Biochemist: What is the target, and what does the design start from?

The target is the SH2 domain of human tyrosine-protein kinase Fyn: WYFGKLGRKDAERQLLSFGNPRGTFLIRESETTKGAYSLSIRDWDDMKGDHVKHYKIRKLDNGGYYITTRAQFETLQQLVQHYSERAAGLCCRLVVPC

The starting antibody Fv is: VH: EVQLVESGAEVKKPGSSVKVSCMASGGNFRSSTTSWVRQAPGQGLEWMGGIFGYDGSANYAQKFQGRVTITADASTSTVYMELSSLRSEDTAVYYCARSDIPDEDYGPGDTLAVWGQGTTVTVSS VL: QSALTQPASLSGSPGQSITISCSGSSSDIGRFDLVSWYQQHPGKAPKLIIYDVSKRPSGVSDRLSGSKSGTTASLTISGLQAEDEADYYCSSAASGGRYVFGGGTKLTVL

Predicted structure:
Amino acid sequence: WYFGKLGRKDAERQLLSFGNPRGTFLIRESETTKGAYSLSIRDWDDMKGDHVKHYKIRKLDNGGYYITTRAQFETLQQLVQHYSERAAGLCCRLVVPC
Amino acid sequence: EVQLVESGAEVKKPGSSVKVSCMASGGNFRSSTTSWVRQAPGQGLEWMGGIFGYDGSANYAQKFQGRVTITADASTSTVYMELSSLRSEDTAVYYCARSDIPDEDYGPGDTLAVWGQGTTVTVSS
Amino acid sequence: QSALTQPASLSGSPGQSITISCSGSSSDIGRFDLVSWYQQHPGKAPKLIIYDVSKRPSGVSDRLSGSKSGTTASLTISGLQAEDEADYYCSSAASGGRYVFGGGTKLTVL
Repeated sequence: WYFGKLGRKDAERQLLSFGNPRGTFLIRESETTKGAYSLSIRDWDDMKGDHVKHYKIRKLDNGGYYITTRAQFETLQQLVQHYSERAAGLCCRLVVPC
Repeated sequence: EVQLVESGAEVKKPGSSVKVSCMASGGNFRSSTTSWVRQAPGQGLEWMGGIFGYDGSANYAQKFQGRVTITADASTSTVYMELSSLRSEDTAVYYCARSDIPDEDYGPGDTLAVWGQGTTVTVSS
Repeated sequence: QSALTQPASLSGSPGQSITISCSGSSSDIGRFDLVSWYQQHPGKAPKLIIYDVSKRPSGVSDRLSGSKSGTTASLTISGLQAEDEADYYCSSAASGGRYVFGGGTKLTVL
């Protein structure tokens, strides 16, 4: 699921490709914030149709990661595991890597 | 865009309860947190608590624990704050605020981007 | 008692720069980079002017900038104007979904 320096537009293009269900996701480097990552998720709803949501993954000084202060993780793998089990404020849960 | 409209002003007696509503138009209720912030006359902003739209879980500032209840009705995109055992020092403007930042998606517990107009609650005998 | 400490009042002259400090504990402000600043004019609801320590919402002047080092955040307003006269509050998202405010700073433009 890690795509490195993939840009926001390229992430949207890949996630919106045919055959990717709702909850297809990837993690990439943030274009706007050094040391941060972005979580990009394919979603669908009645108003917007298919679309991509982007969330910033921030790094703690001690090397952990978080999207919100409600949950922090030692690794990106633990973050992915957590949000695969529940959406917890994301547009939907993580279902399948892109 | 997100807009928040709060219920009208209230005058209450000490010992009673007040319930203020905050109706949202726009935004994503499930992926946002709605907070209640109050401001007594001439005083600063005071966070009372918030509710996460996804699961309806609420958390409260320690000062208000036991007196405040925050609930939500997802079908109407409305959040409620009820404050019980009112005292004169509860006289304040009560704001609701949402974490929806225009053109960005954020998880719950983010910044207070959109504010209601405020509801004045006056507690007097 | 506010969780975050701000000076109660500051003043400056038109055209000057002013900086408002905001300090707290590691758990309230130091651990996360989720500091926001709000501007409030009399009789109005607060308005978000800075989020994520240093980002400006659309429509907020680039004369306003934010920063953070350790447990201290700062709001800087350059080129002071009369309309900057207002109350300013810092805030931080803290552990467990808590949200904390500073006590507020009354800025006077003389």

Structural biologist: Heavy F52 and Y54 rest against the target's A87–G89 loop, with F52 also reaching R70. Light F32 and L34 flank target Y66, light D52 forms a salt bridge with target R58, and the light CDR3 backbone hydrogen-bonds to target T69. Numbering is sequential along each chain. All structures and binding outcomes here are computed, not measured.

Biochemist: What does heavy R30A do in the first round?

Structural biologist: Predicted affinity increases, and the mutation is kept. Arginine and alanine both just graze target G89, but heavy D55 gains a salt bridge with target R86. Removing a nearby positive charge may free D55 for that pairing.

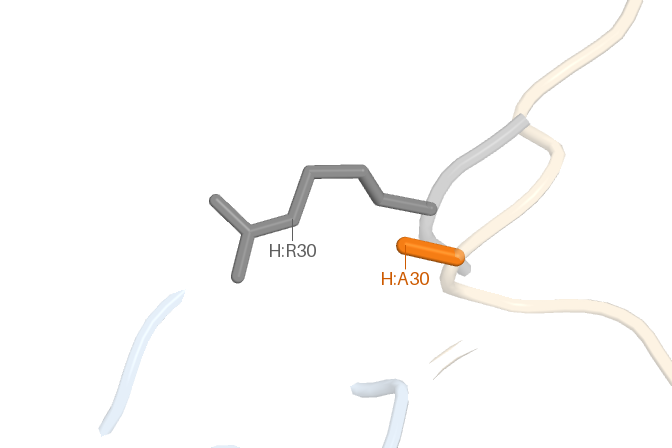
Heavy R30A, with no target residue near enough to draw; close-ups show old side chains gray, new ones orange and target residues blue. Only one of the repeated predictions is pictured each time, with dashes for its possible hydrogen bonds; the description keeps to bonds found in a majority of the models.

Biochemist: And heavy S57G, in CDR2?

Structural biologist: It ranks worse, so serine stays. Serine brushes target R70, whereas glycine makes no lasting contact and may loosen the loop.

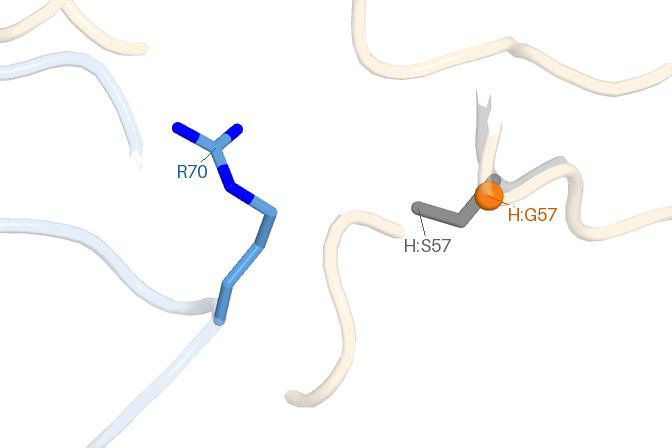
Heavy S57G with target R70.

Biochemist: What about heavy D55Y/Y106V with light D33N/D52R?

Structural biologist: That set is predicted to bind far worse and is dropped. Salt bridges from heavy D55 to target R86 and light D52 to target R58 vanish. The pose shifts, taking heavy F52 off target R70 and A88. Light N33 gains a hydrogen bond to target D61, and heavy V106 skims target R58. Losing two acids that face arginines plausibly hurts, but no mutation can be blamed individually.

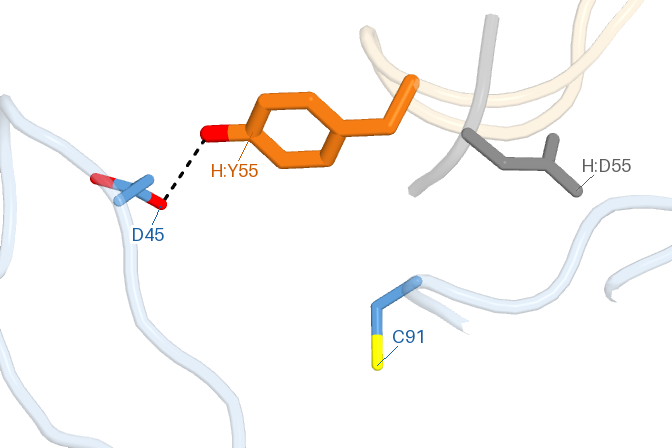
Heavy D55Y with target D45 and C91, the old binder overlaid on the new pose.

Biochemist: How does light A93T fare?

Structural biologist: Predicted affinity decreases, so alanine remains. Threonine sits more snugly against target T69, yet salt bridges from heavy D55 to target R86 and heavy E104 to target R8 disappear. The branched side chain may nudge the whole interface.

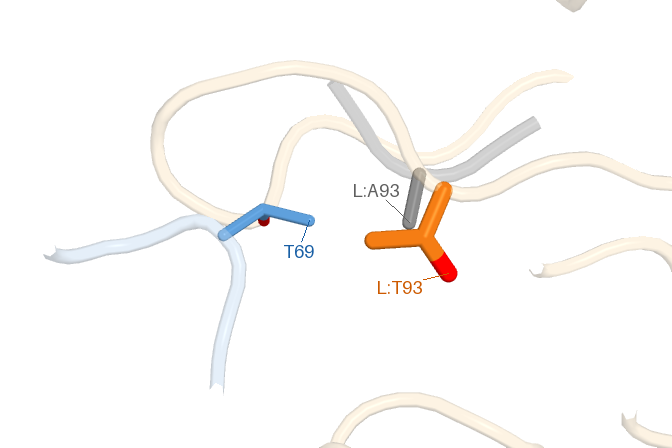
Light A93T with target T69.

Biochemist: And light F32L, in CDR1?

Structural biologist: It is predicted to be severely damaging and is discarded. Phenylalanine spans target L60, Y66, T69 and Q72; leucine holds only the first two. Light A94 also loses its backbone hydrogen bond to target T69. This patch seems to need a broad, flat ring.

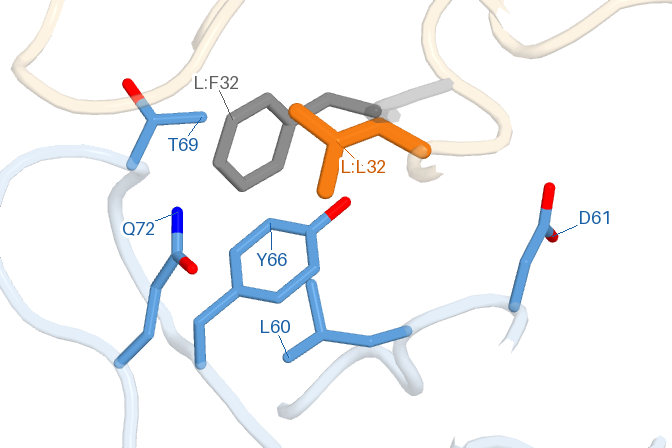
Light F32L with target L60, D61, Y66, T69 and Q72.

Biochemist: What happens with heavy Y106S?

Structural biologist: The mutation is predicted to boost binding and joins heavy R30A in the best design so far. Tyrosine has no persistent contact, and serine only brushes target K56. However, heavy I101 now nestles against target L90, and heavy P102 forms a backbone hydrogen bond with target K56. Shedding the ring probably lets heavy CDR3 settle.

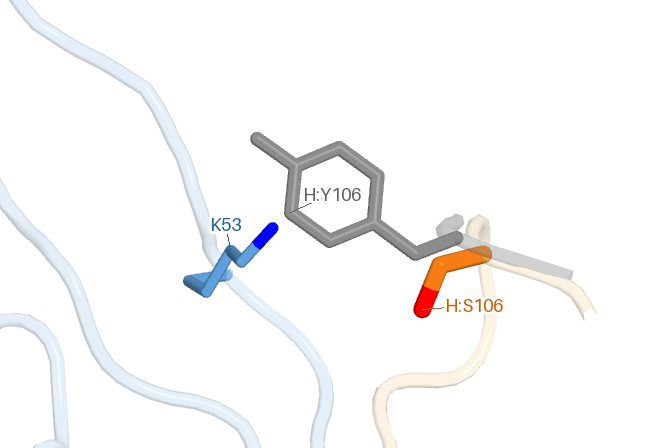
Heavy Y106S with target K53.

Biochemist: And heavy P108K, in the same loop?

Structural biologist: It ranks about the same, so proline stays. Neither residue engages the target consistently. The bond from heavy P102 to target K56 is lost, without an evident cost.

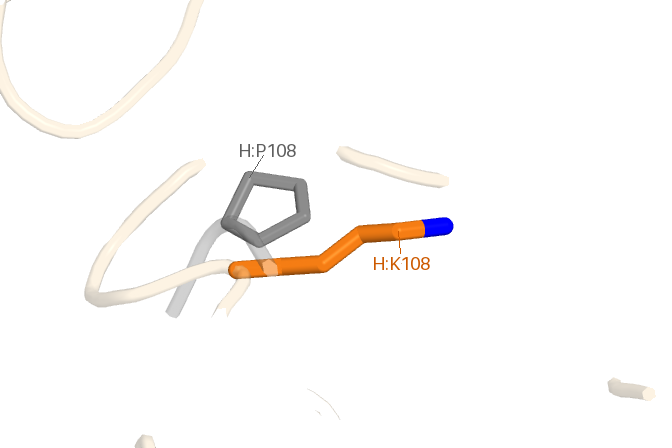
Heavy P108K, with no target residue near enough to draw.

Biochemist: What comes of heavy P102W/E104N with light R31Y/L34E?

Structural biologist: The combination is predicted to diminish binding and is set aside. Heavy E104 bridges target R8 and R28 and hydrogen-bonds to S38; of these partners, neutral asparagine keeps only R8, through a hydrogen bond. Heavy W102 loses the backbone bond to target K56. Heavy D105 takes over target R28 and S38, light Y31 meets target L60, and light E34 pairs with target R58. Those gains apparently fall short, though the individual effects cannot be separated.

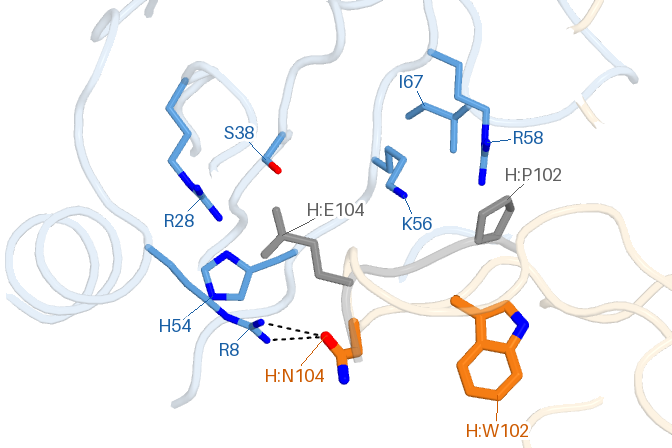
Heavy E104N/P102W with target R8, R28, S38, H54, K56, R58 and I67.

Biochemist: What does light A94L do?

Structural biologist: It is predicted to be tolerated, but is not adopted. The position's backbone hydrogen bond to target T69 fades to a slight touch, while heavy S57 gains one to target R70. The gains and losses may cancel.

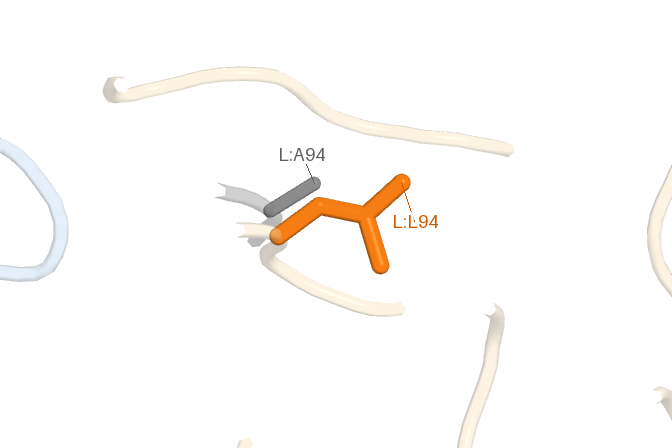
Light A94L, with no target residue near enough to draw.

Biochemist: And heavy T33S, in CDR1?

Structural biologist: Predicted affinity holds level, and threonine remains. Both residues hydrogen-bond to target R70, suggesting that the hydroxyl matters more than the methyl.

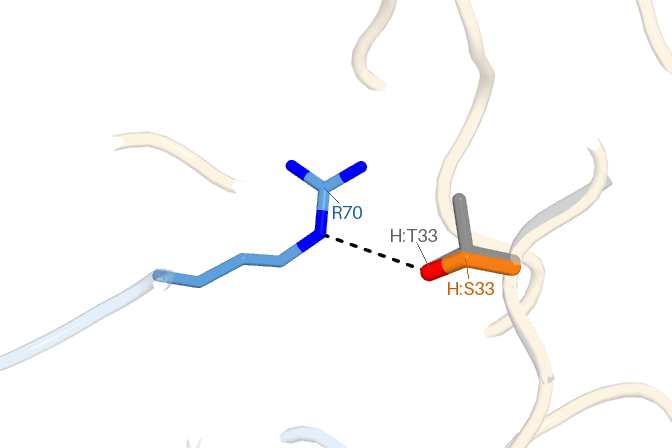
Heavy T33S with target R70.

Biochemist: How about heavy A113H?

Structural biologist: The ranking is essentially unchanged, so alanine stays. Neither side chain maintains contact with the target. Light D52 adds a salt bridge to target K56, to no clear benefit.

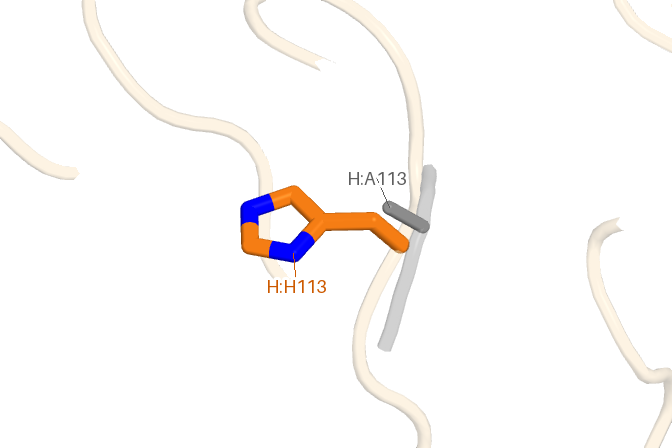
Heavy A113H, with no target residue near enough to draw.

Biochemist: And heavy D110S?

Structural biologist: It is predicted to bind about as well and is not carried forward. Aspartate leans on target T68, while serine merely skims I67. The charge seems dispensable in this setting.

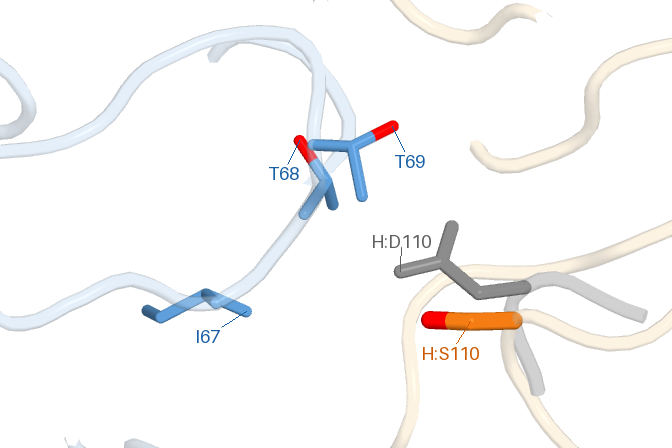
Heavy D110S with target I67, T68 and T69.

Biochemist: What follows from light G97F?

Structural biologist: Predicted affinity falls, so glycine is retained. Phenylalanine preserves the backbone bond to target T69 and adds contact with R70. But light A94 loses its bond to target T69, and heavy P102 its bond to target K56. The bulk may disturb how both loops sit.

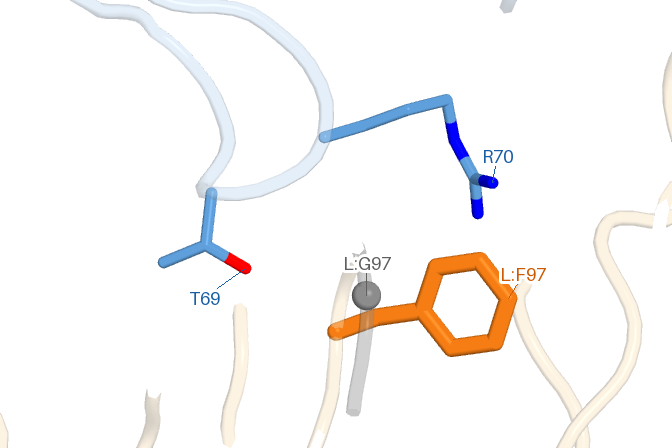
Light G97F with target T69 and R70.

Biochemist: What about heavy P108K/A113D with light D33K/A94L?

Structural biologist: Together they are predicted to be advantageous, giving a new best design so far. Light D33 sits near the like-charged target D61, and lysine turns that repulsion into a salt bridge. Heavy K108 now hydrogen-bonds through its backbone to target R58, light L94 keeps the bond to target T69, and heavy D113 makes no regular contact. Heavy D110 also gains a hydrogen bond to target T69.

Heavy P108K and light A94L were each neutral alone, which makes the charge reversal an attractive explanation, but no variant isolates it.

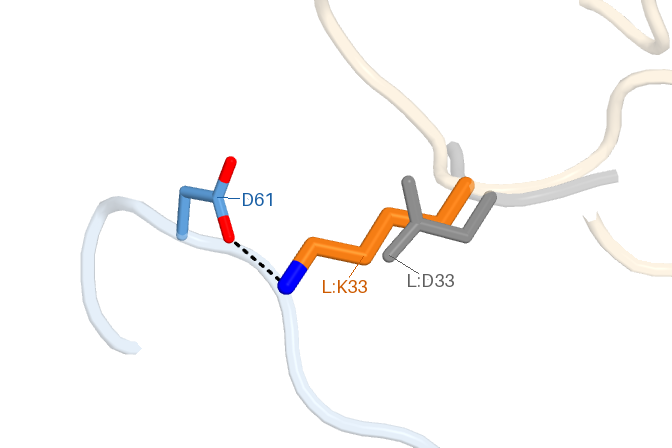
Light D33K with target D61.

Biochemist: And heavy P102I?

Structural biologist: It ranks worse, and proline stays. Proline fits against target K56, R58 and I67 and makes a backbone bond with K56. Isoleucine only grazes them, and heavy K108 loses its bond to target R58. Proline's rigid ring probably holds the loop in shape.

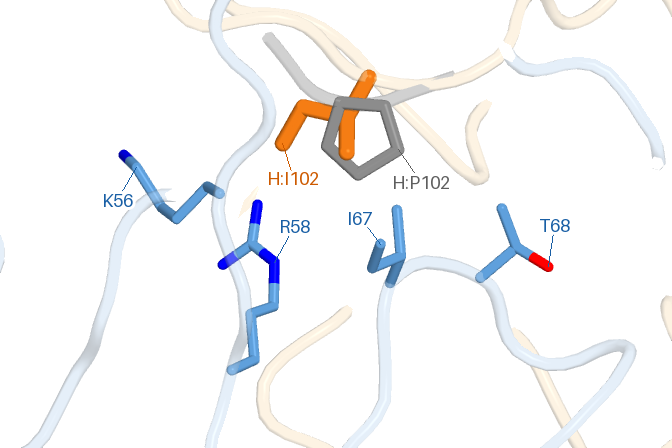
Heavy P102I with target K56, R58, I67 and T68.

Biochemist: Which design comes out best overall?

Structural biologist: The one carrying heavy R30A/Y106S/P108K/A113D and light D33K/A94L. It ranks far better than the start, and its interface is predicted with confidence.

Its sequence is: VH: EVQLVESGAEVKKPGSSVKVSCMASGGNFASSTTSWVRQAPGQGLEWMGGIFGYDGSANYAQKFQGRVTITADASTSTVYMELSSLRSEDTAVYYCARSDIPDEDSGKGDTLDVWGQGTTVTVSS VL: QSALTQPASLSGSPGQSITISCSGSSSDIGRFKLVSWYQQHPGKAPKLIIYDVSKRPSGVSDRLSGSKSGTTASLTISGLQAEDEADYYCSSALSGGRYVFGGGTKLTVL

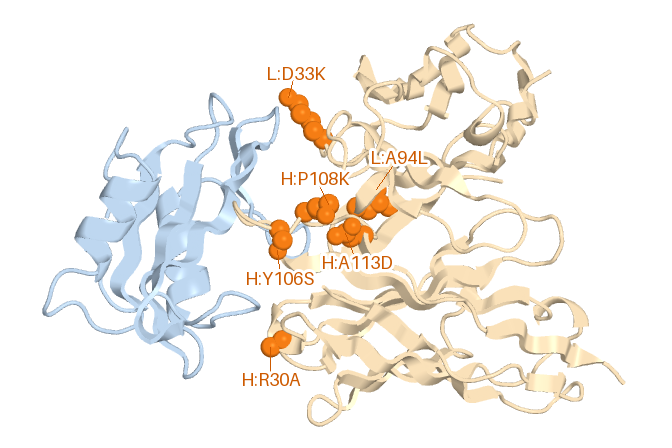
The final complex, with target pale blue, binder pale orange and changed side chains as orange spheres.

Biochemist: So what does this target want from a binder?

Structural biologist: The predictions favor acids facing its arginines: heavy E104 at target R8 and R28, heavy D105 at target R8, heavy D55 at target R86, and light D52 at target R58. Opposite target D61, the best design has lysine at light 33.

They also favor an aromatic ring at light 32 over target L60 and Y66, proline at heavy 102, small serine at heavy 106 and alanine at heavy 30. Heavy F52, Y54 and I101 cover the target's A87–L90 loop, though none is varied here, and either serine or threonine at heavy 33 serves target R70.

Avoid adding bulk at light 93 or 97, beside the backbone bonds to target T69, or trimming heavy S57 to glycine. Be wary of removing the paired acids, although that evidence comes from combined mutations. A new local contact can cost more elsewhere than it gains.